Researcher: The target is a Streptomyces MbtH-like domain-containing protein: MVDSGRYHLLLTSDGRAVQHGWWHREEVARDKYRRWIGEYGSMPDARVTLTDDETSDVMAVWPDQQ

The starting minibinder is: SRRIIRLVIRIERRYIRRLRRLLRRAGGNKMKERILEILELILDLAEAIGIDSVEMMESIMYAISKAISNNGLNELDAEQ

Predicted complex (target, then binder):
């Protein structure tokens, strides 16, 4: 079975999931992270979260948080 | 609300249609073309039924997105 990518990108708006994506390469996923912010960042309470599905680590969240 | 449901449908339909264009430019693949056609039909059906539960719509969108990924279709969009 074809493996979905390791790196998961999630766009939420007002706490609701809007779009998911999976990519195999970190640099591709990080590029998509930036592109989704540019394309969808004006949505109400938009958040974009990049996760490593293998380790469960949250790699990046926009808007930034500590 | 019903506005976010319509927005989610619009975004996903646009993405599926973009993948179909990319697939055709890459030389096509009959199985992948059929998968994308089926996924777009599922989305159209959800809209026609008039699904008004955000939770249910989120589940449908997750399933569609996962199917796209599991069939390697996200890779069409990796390079633009």
């Amino acid at each position: 079975m074809v493996d979905s990518g390791r790196y998961h990108l999630l766009l939420t708006s007002d706490g609701r999931a809007v779009q998911h994506g999976w990519w195999h390469r970190e640099e591709v996923a990080r590029d998509k992270y930036r592109r989704w912010i540019g394309e969808y960042g004006s949505m109400p309470d938009a958040r974009v979260t990049l996760t490593d599905d293998e380790t469960s680590d949250v790699m990046a969240v926009w808007p930034d948080q500590q | 609300s019903r506005r976010i449901i319509r927005l989610v449908i619009r975004i996903e339909r646009r993405y599926i249609r973009r993948l179909r264009r990319l697939l055709r430019r890459a030389g096509g693949n009959k199985m992948k073309e059929r998968i994308l056609e089926i996924l777009e039909l599922i989305l159209d059906l959800a809209e026609a039924i008039g699904i008004d539960s955000v939770e249910m719509m989120e589940s449908i969108m997750y399933a569609i997105s996962k199917a796209i990924s599991n069939n390697g279709l996200n890779e069409l969009d990796a390079e633009q």

Modeller: Every structure and binding effect here is computed, not measured.

Researcher: The first candidate has alanine in place of binder Ile4, which grazes target Ser13 and Val18, and aspartate in place of Glu58, which lies against target Arg16 and hydrogen-bonds to Ala17's backbone. Is that bad news for binding?

Modeller: Yes, predicted binding is weaker, so the start remains the baseline. No reliable pose emerges, but aspartate may be too short for that backbone bond.

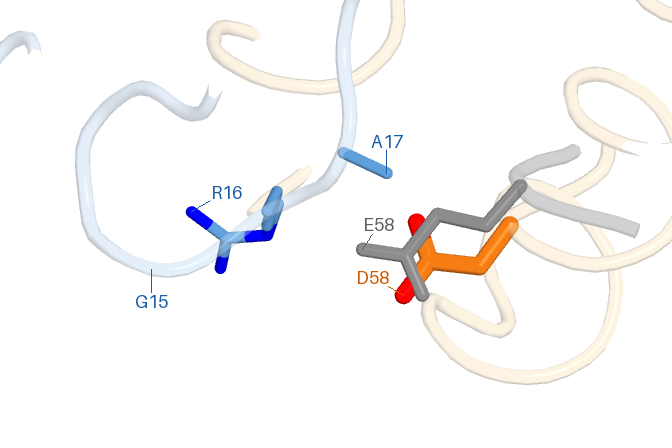
Aspartate in place of Glu58 near target Arg16 and Ala17, with the old side chain gray, the new orange and the target blue. In every panel, a dashed line is a polar contact in that particular model; a bond that most other predictions lack is treated as absent in the text.

Researcher: Could alanine in place of Ser69, which rests against target Ser4 and Trp22, boost binding?

Modeller: Yes, predicted binding improves, and this becomes the baseline. Alanine keeps both contacts, and its methyl group probably suits the tryptophan ring better than a polar hydroxyl.

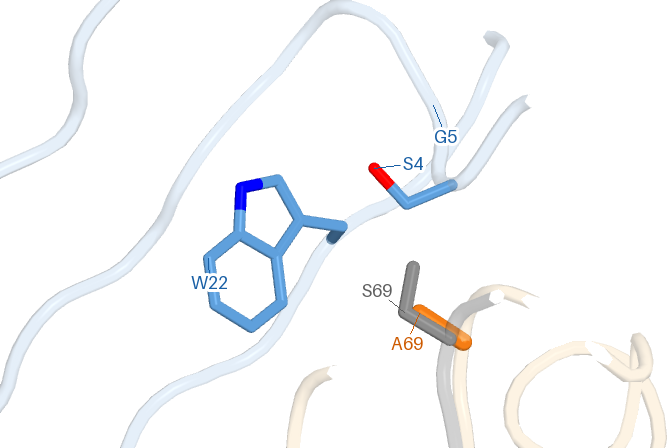
Alanine in place of Ser69, beside target Ser4 and Trp22.

Researcher: Take valine in place of Ile4, which skims target Ser13, Arg16 and Val18, and threonine in place of Ala69, against target Ser4 and Trp22. This candidate and the baseline bind about equally: true or false?

Modeller: False; it is predicted to bind far worse, with no dependable pose. Branched threonine may crowd a tight spot, though valine could contribute.

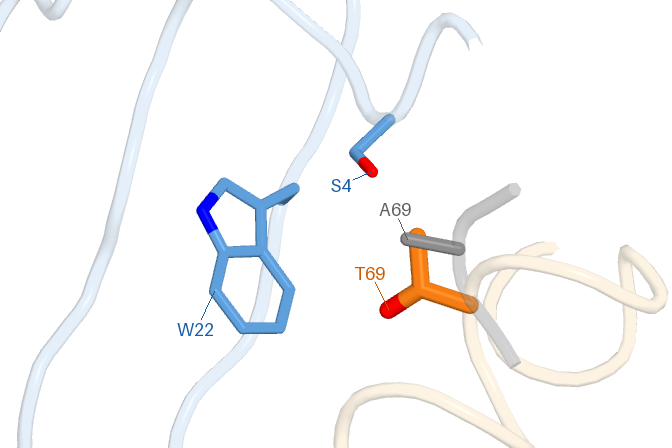
Threonine in place of Ala69, beside target Ser4 and Trp22.

Researcher: True or false: binding benefits from aspartate in place of Glu58, bonded to target Ala17, plus arginine in place of Glu75, which brushes target Trp23 and His24.

Modeller: False; computed binding falls sharply. Without a trustworthy pose, contacts cannot explain the drop.

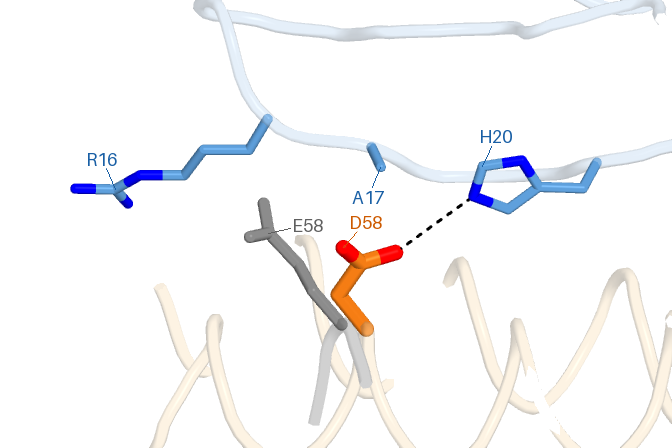
Aspartate in place of Glu58, near target Arg16, Ala17 and His20.

Researcher: What comes of histidine in place of Val54, against target Arg16, and isoleucine in place of Glu58, bonded to target Ala17?

Modeller: A large predicted reduction. Both still touch those partners, but the backbone bond disappears, as does binder Ser65's packing against target His20. Isoleucine's side chain cannot hydrogen-bond, which plausibly contributes.

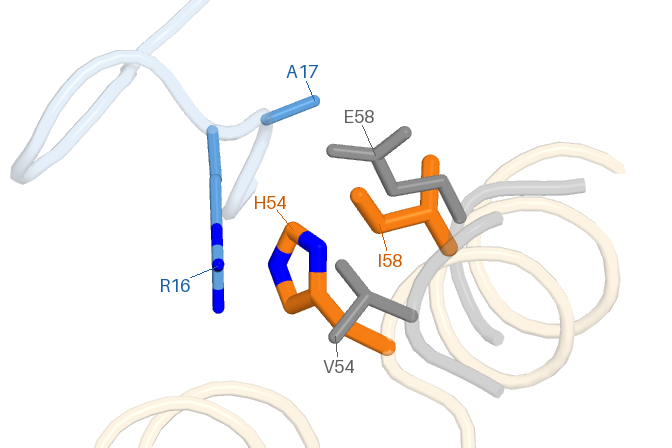
Histidine in place of Val54 and isoleucine in place of Glu58, beside target Arg16 and Ala17.

Researcher: Consider arginine in place of Tyr15, which lacks a steady target contact, and aspartate in place of Asn74, bonded to target Trp22's backbone. Is that bad news?

Modeller: No, the prediction is good news, and both enter the baseline. Arg15 bonds to target His20's backbone, while Asp74 keeps the Trp22 bond and adds packing and a backbone bond with target Trp23. Either swap could explain the gain.

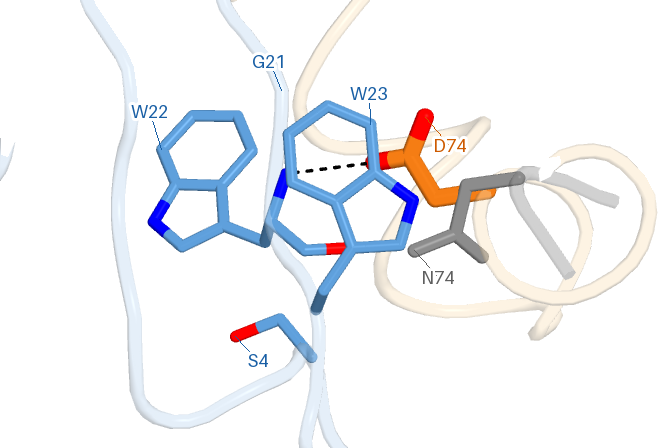
Aspartate in place of Asn74, near target Trp22 and Trp23.

Researcher: Could binding rise with phenylalanine in place of Ile4, still grazing target Ser13, Arg16 and Val18, and glutamine in place of Glu12, which has no regular partner?

Modeller: Yes, modelled binding rises, and both carry forward. Phe4 packs against target Arg16 and Val18, and Gln12 hydrogen-bonds to target Gln19 and Val18's backbone. Together they probably fasten the binder's first helix to this strand.

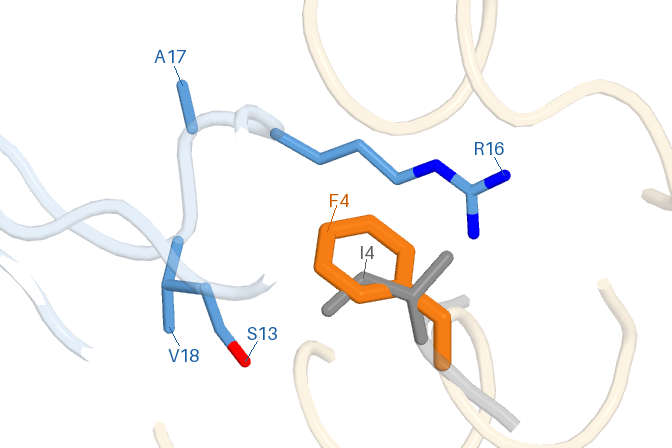
Phenylalanine in place of Ile4, near target Arg16 and Val18.

Researcher: Take valine in place of Met61, which spans target Ala17 through His20, and lysine in place of Tyr62, against target His20 and Trp22. Binding stays about equal: true or false?

Modeller: False; this candidate is predicted to bind better and becomes the baseline. Val61 only skims the strand and Lys62 rests on target His20, so the contacts do not explain the gain.

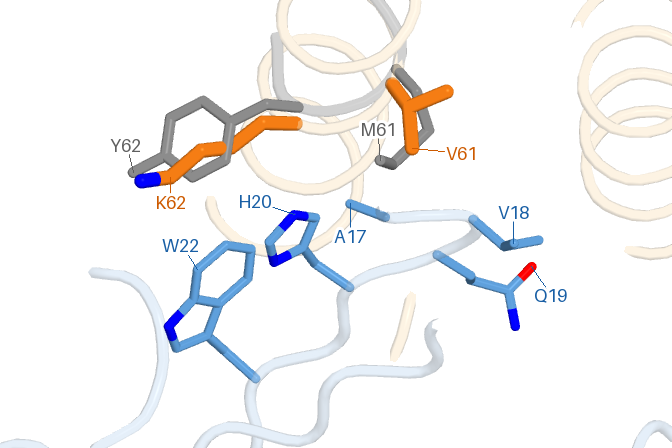
Valine in place of Met61 and lysine in place of Tyr62, along target Ala17 through His20 and Trp22.

Researcher: True or false: tryptophan in place of Val8, against target Val18, and lysine in place of Asp74, which engages target Trp22 and Trp23, would favor binding.

Modeller: False; predicted binding is much weaker, with no credible pose. Tryptophan may be too bulky, or lysine may forfeit the bond to target Trp22.

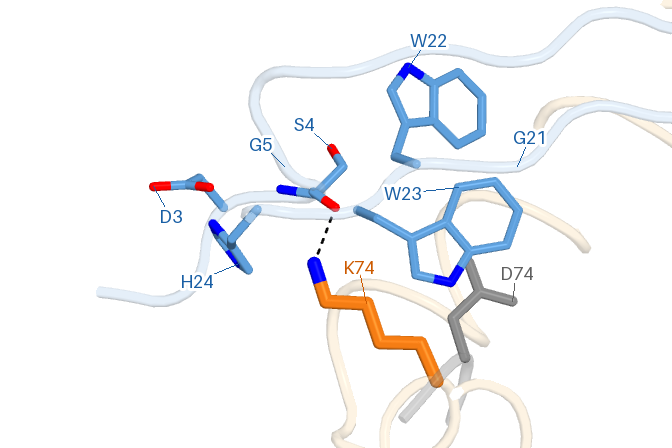
Lysine in place of Asp74, near target Ser4, Trp22 and Trp23.

Researcher: What follows from asparagine in place of Asp74, on target Trp22 and Trp23, and glutamate in place of Asp77, which has a salt bridge and backbone bond to target Lys32?

Modeller: A predicted improvement, and a new baseline. Asn74 bonds to the backbones of target Ser4 and Trp22, probably helped by an amide that donates hydrogen bonds as aspartate cannot. Glu77 loses the salt bridge but keeps the backbone bond and leans on target Trp23, so it may share the credit.

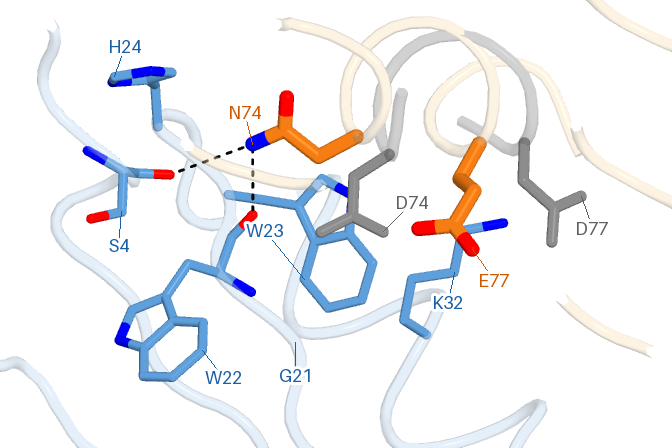
Asparagine in place of Asp74 and glutamate in place of Asp77, near target Ser4, Trp22, Trp23 and Lys32.

Researcher: Consider phenylalanine in place of Lys66, which bonds to target Ser4 and touches Trp22, and arginine in place of Asn74, bonded to target Ser4, Trp22 and Trp23. Bad news?

Modeller: Yes, computed binding weakens. Arg74 keeps the Ser4 and Trp22 bonds and reaches target His24, but Phe66 trades its partners for target Val2. Those losses, with lost packing nearby, may outweigh the gains.

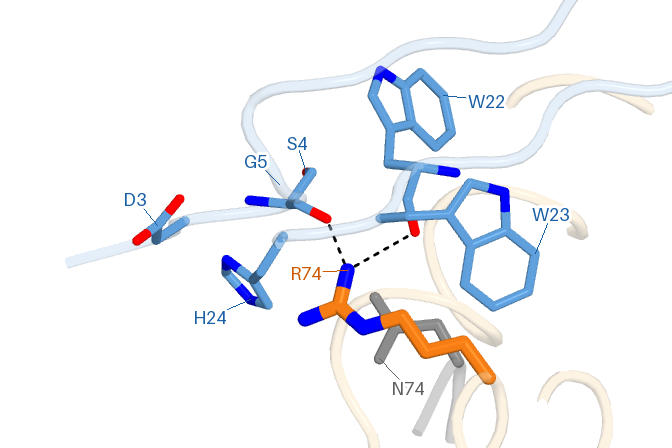
Arginine in place of Asn74, near target Ser4, Trp22 and His24.

Researcher: Could binding improve with asparagine in place of binder Leu23, which has no steady target contact, and aspartate in place of Asn74, bonded to target Ser4, Trp22 and Trp23?

Modeller: No, it is expected to fall. Asp74 still touches target Trp23 but loses the hydrogen bonds, a plausible cause. Removing leucine might also destabilize the binder's helix.

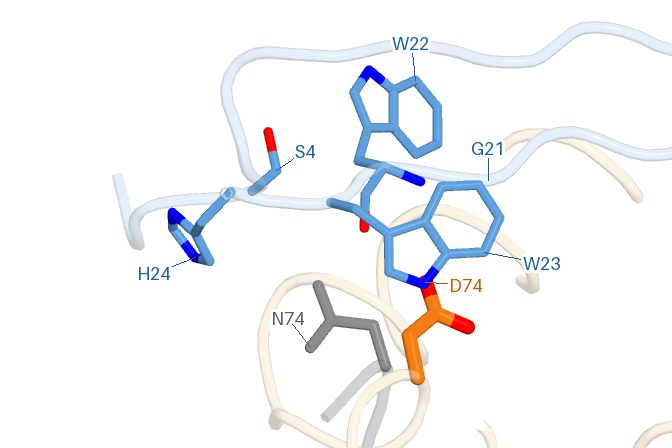
Aspartate in place of Asn74, near target Ser4, Trp22 and Trp23.

Researcher: Put aspartate in place of both Glu58, on target Arg16 and Ala17, and Asn74, on target Ser4, Trp22 and Trp23. This matches the baseline: true or false?

Modeller: False; modelled binding is worse. Asp58 bonds to target His20 instead of Ala17's backbone, and Asp74 hardly reaches the target. Losing backbone bonds at both sites probably hurts.

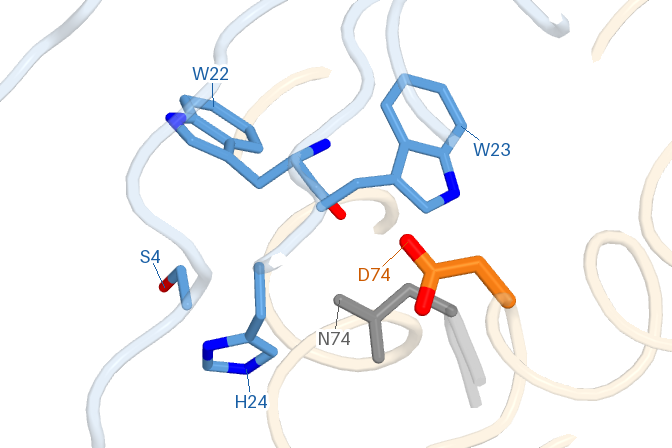
Aspartate in place of Asn74, beside target Trp22, Trp23 and His24.

Researcher: True or false: binding gains from leucine in place of Arg15, which touches target Gln19 and bonds to His20, plus tryptophan in place of Lys62, against target His20 and Trp22.

Modeller: False; predicted binding declines. Trp62 keeps lysine's partners, whereas Leu15 loses the backbone bond and merely brushes target Gln19, making it the likelier cause.

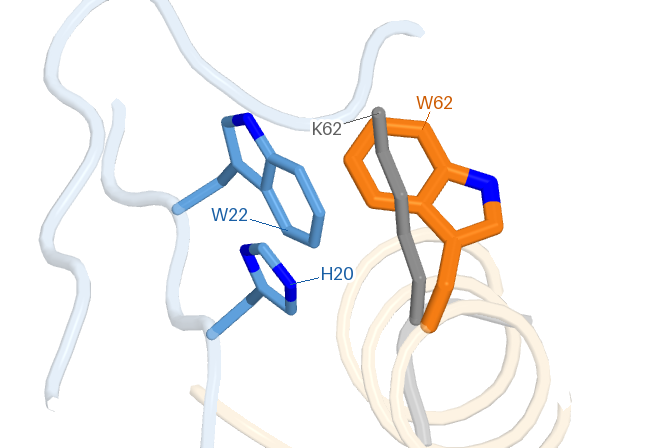
Tryptophan in place of Lys62, beside target His20 and Trp22.

Researcher: What happens with glutamate in place of both Arg15, bonded to target His20, and Lys66, bonded to target Ser4?

Modeller: A steep drop in predicted binding. Both bonds vanish, though Glu66 still touches target Trp22. Both sites seem to need hydrogen-bond donors, which glutamate's side chain lacks.

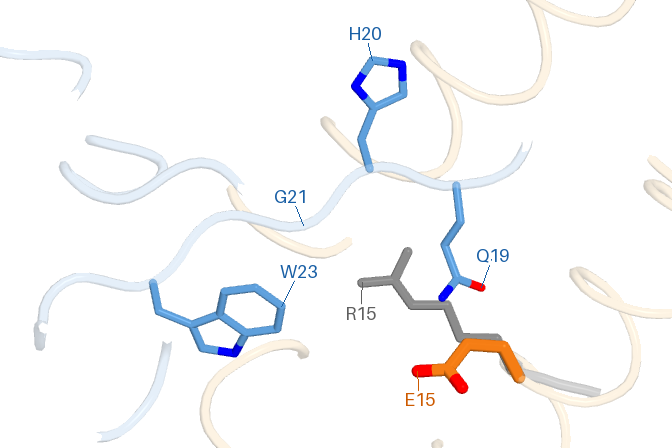
Glutamate in place of Arg15, near target Gln19 and His20.

Researcher: Should a candidate bind worse with glutamate in place of Val54, against target Arg16, and aspartate in place of Asn74, bonded to target Ser4, Trp22 and Trp23?

Modeller: Yes, worse than the baseline in the predictions. Glu54 gains a salt bridge with target Arg16, apparently too little to offset Asp74's lost bonds to target Ser4 and Trp22.

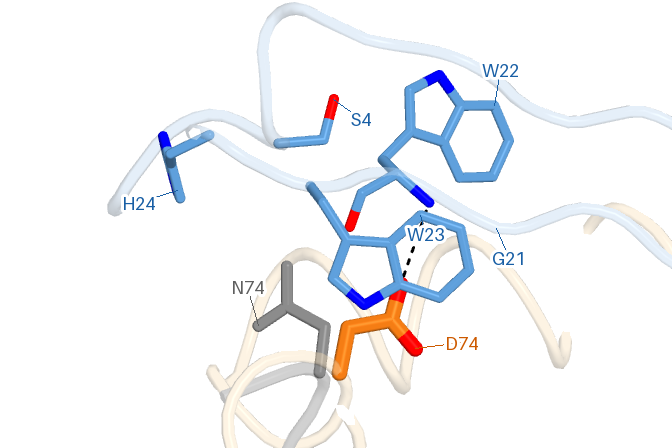
Aspartate in place of Asn74, beside target Ser4, Trp22 and Trp23.

Researcher: Consider isoleucine in place of Leu7, against target Met43, and aspartate in place of Asn70, which touches target Val2 and bonds to Ser4. Is that bad news?

Modeller: No, the prediction is neither good nor bad, so the baseline stays. Ile7 loosens against target Met43, and Asp70 keeps only the Ser4 bond, suggesting that the lost packing matters little.

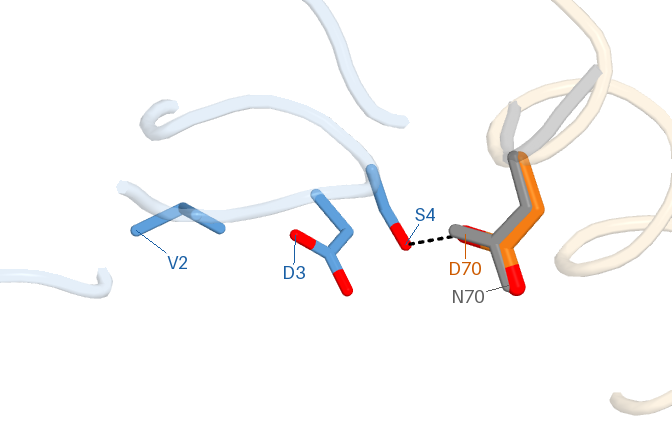
Aspartate in place of Asn70, near target Val2 and Ser4.

Researcher: Could tryptophan in place of Phe4, against target Arg16 and Val18, and leucine in place of Lys62, against target His20 and Trp22, boost binding?

Modeller: No, computed binding stays level, and the baseline holds. Trp4 adds target Ala17, while Leu62 loses target Trp22 and some hydrogen bonds disappear elsewhere, so the effects may cancel.

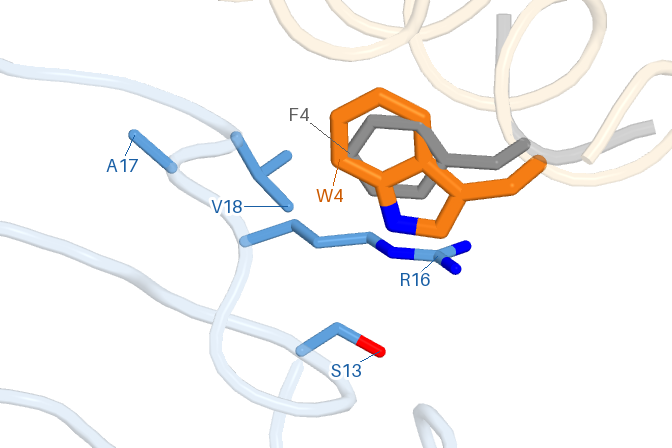
Tryptophan in place of Phe4, near target Arg16, Ala17 and Val18.

Researcher: Which design ranks best overall?

Modeller: The baseline carrying Phe4, Gln12, Arg15, Val61, Lys62, Ala69 and Glu77, predicted to bind far better than the start: SRRFIRLVIRIQRRRIRRLRRLLRRAGGNKMKERILEILELILDLAEAIGIDSVEMMESIVKAISKAIANNGLNELEAEQ

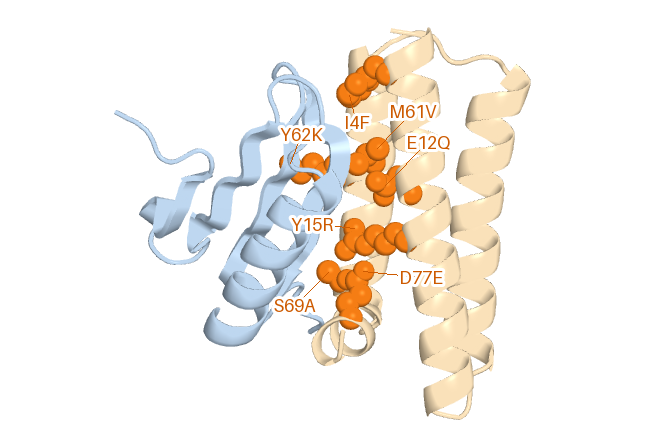
The final complex, with the target pale blue, the binder pale orange and side chains that differ from the start as orange spheres.

Researcher: What does this target want from a binder?

Modeller: The predictions favor hydrogen bonds to its strand backbones: binder Glu58 to target Ala17, Gln12 to Val18, Arg15 and Ser65 to His20, and Asn74 to Trp22. Around those, they favor an aromatic at binder position 4 and compact Val8 over target Val18, small Ala69 against target Trp22, Lys66 bonding to target Ser4, and Glu77 beside target Trp23.

Binder positions 7, 62 and 70 appear more tolerant. The predictions disfavor candidates that replace Glu58, remove the donors at 15 or 66, enlarge 8 or 69, or put a charge at 74 in the final design. Most swaps come in pairs, so these individual preferences are largely inferred.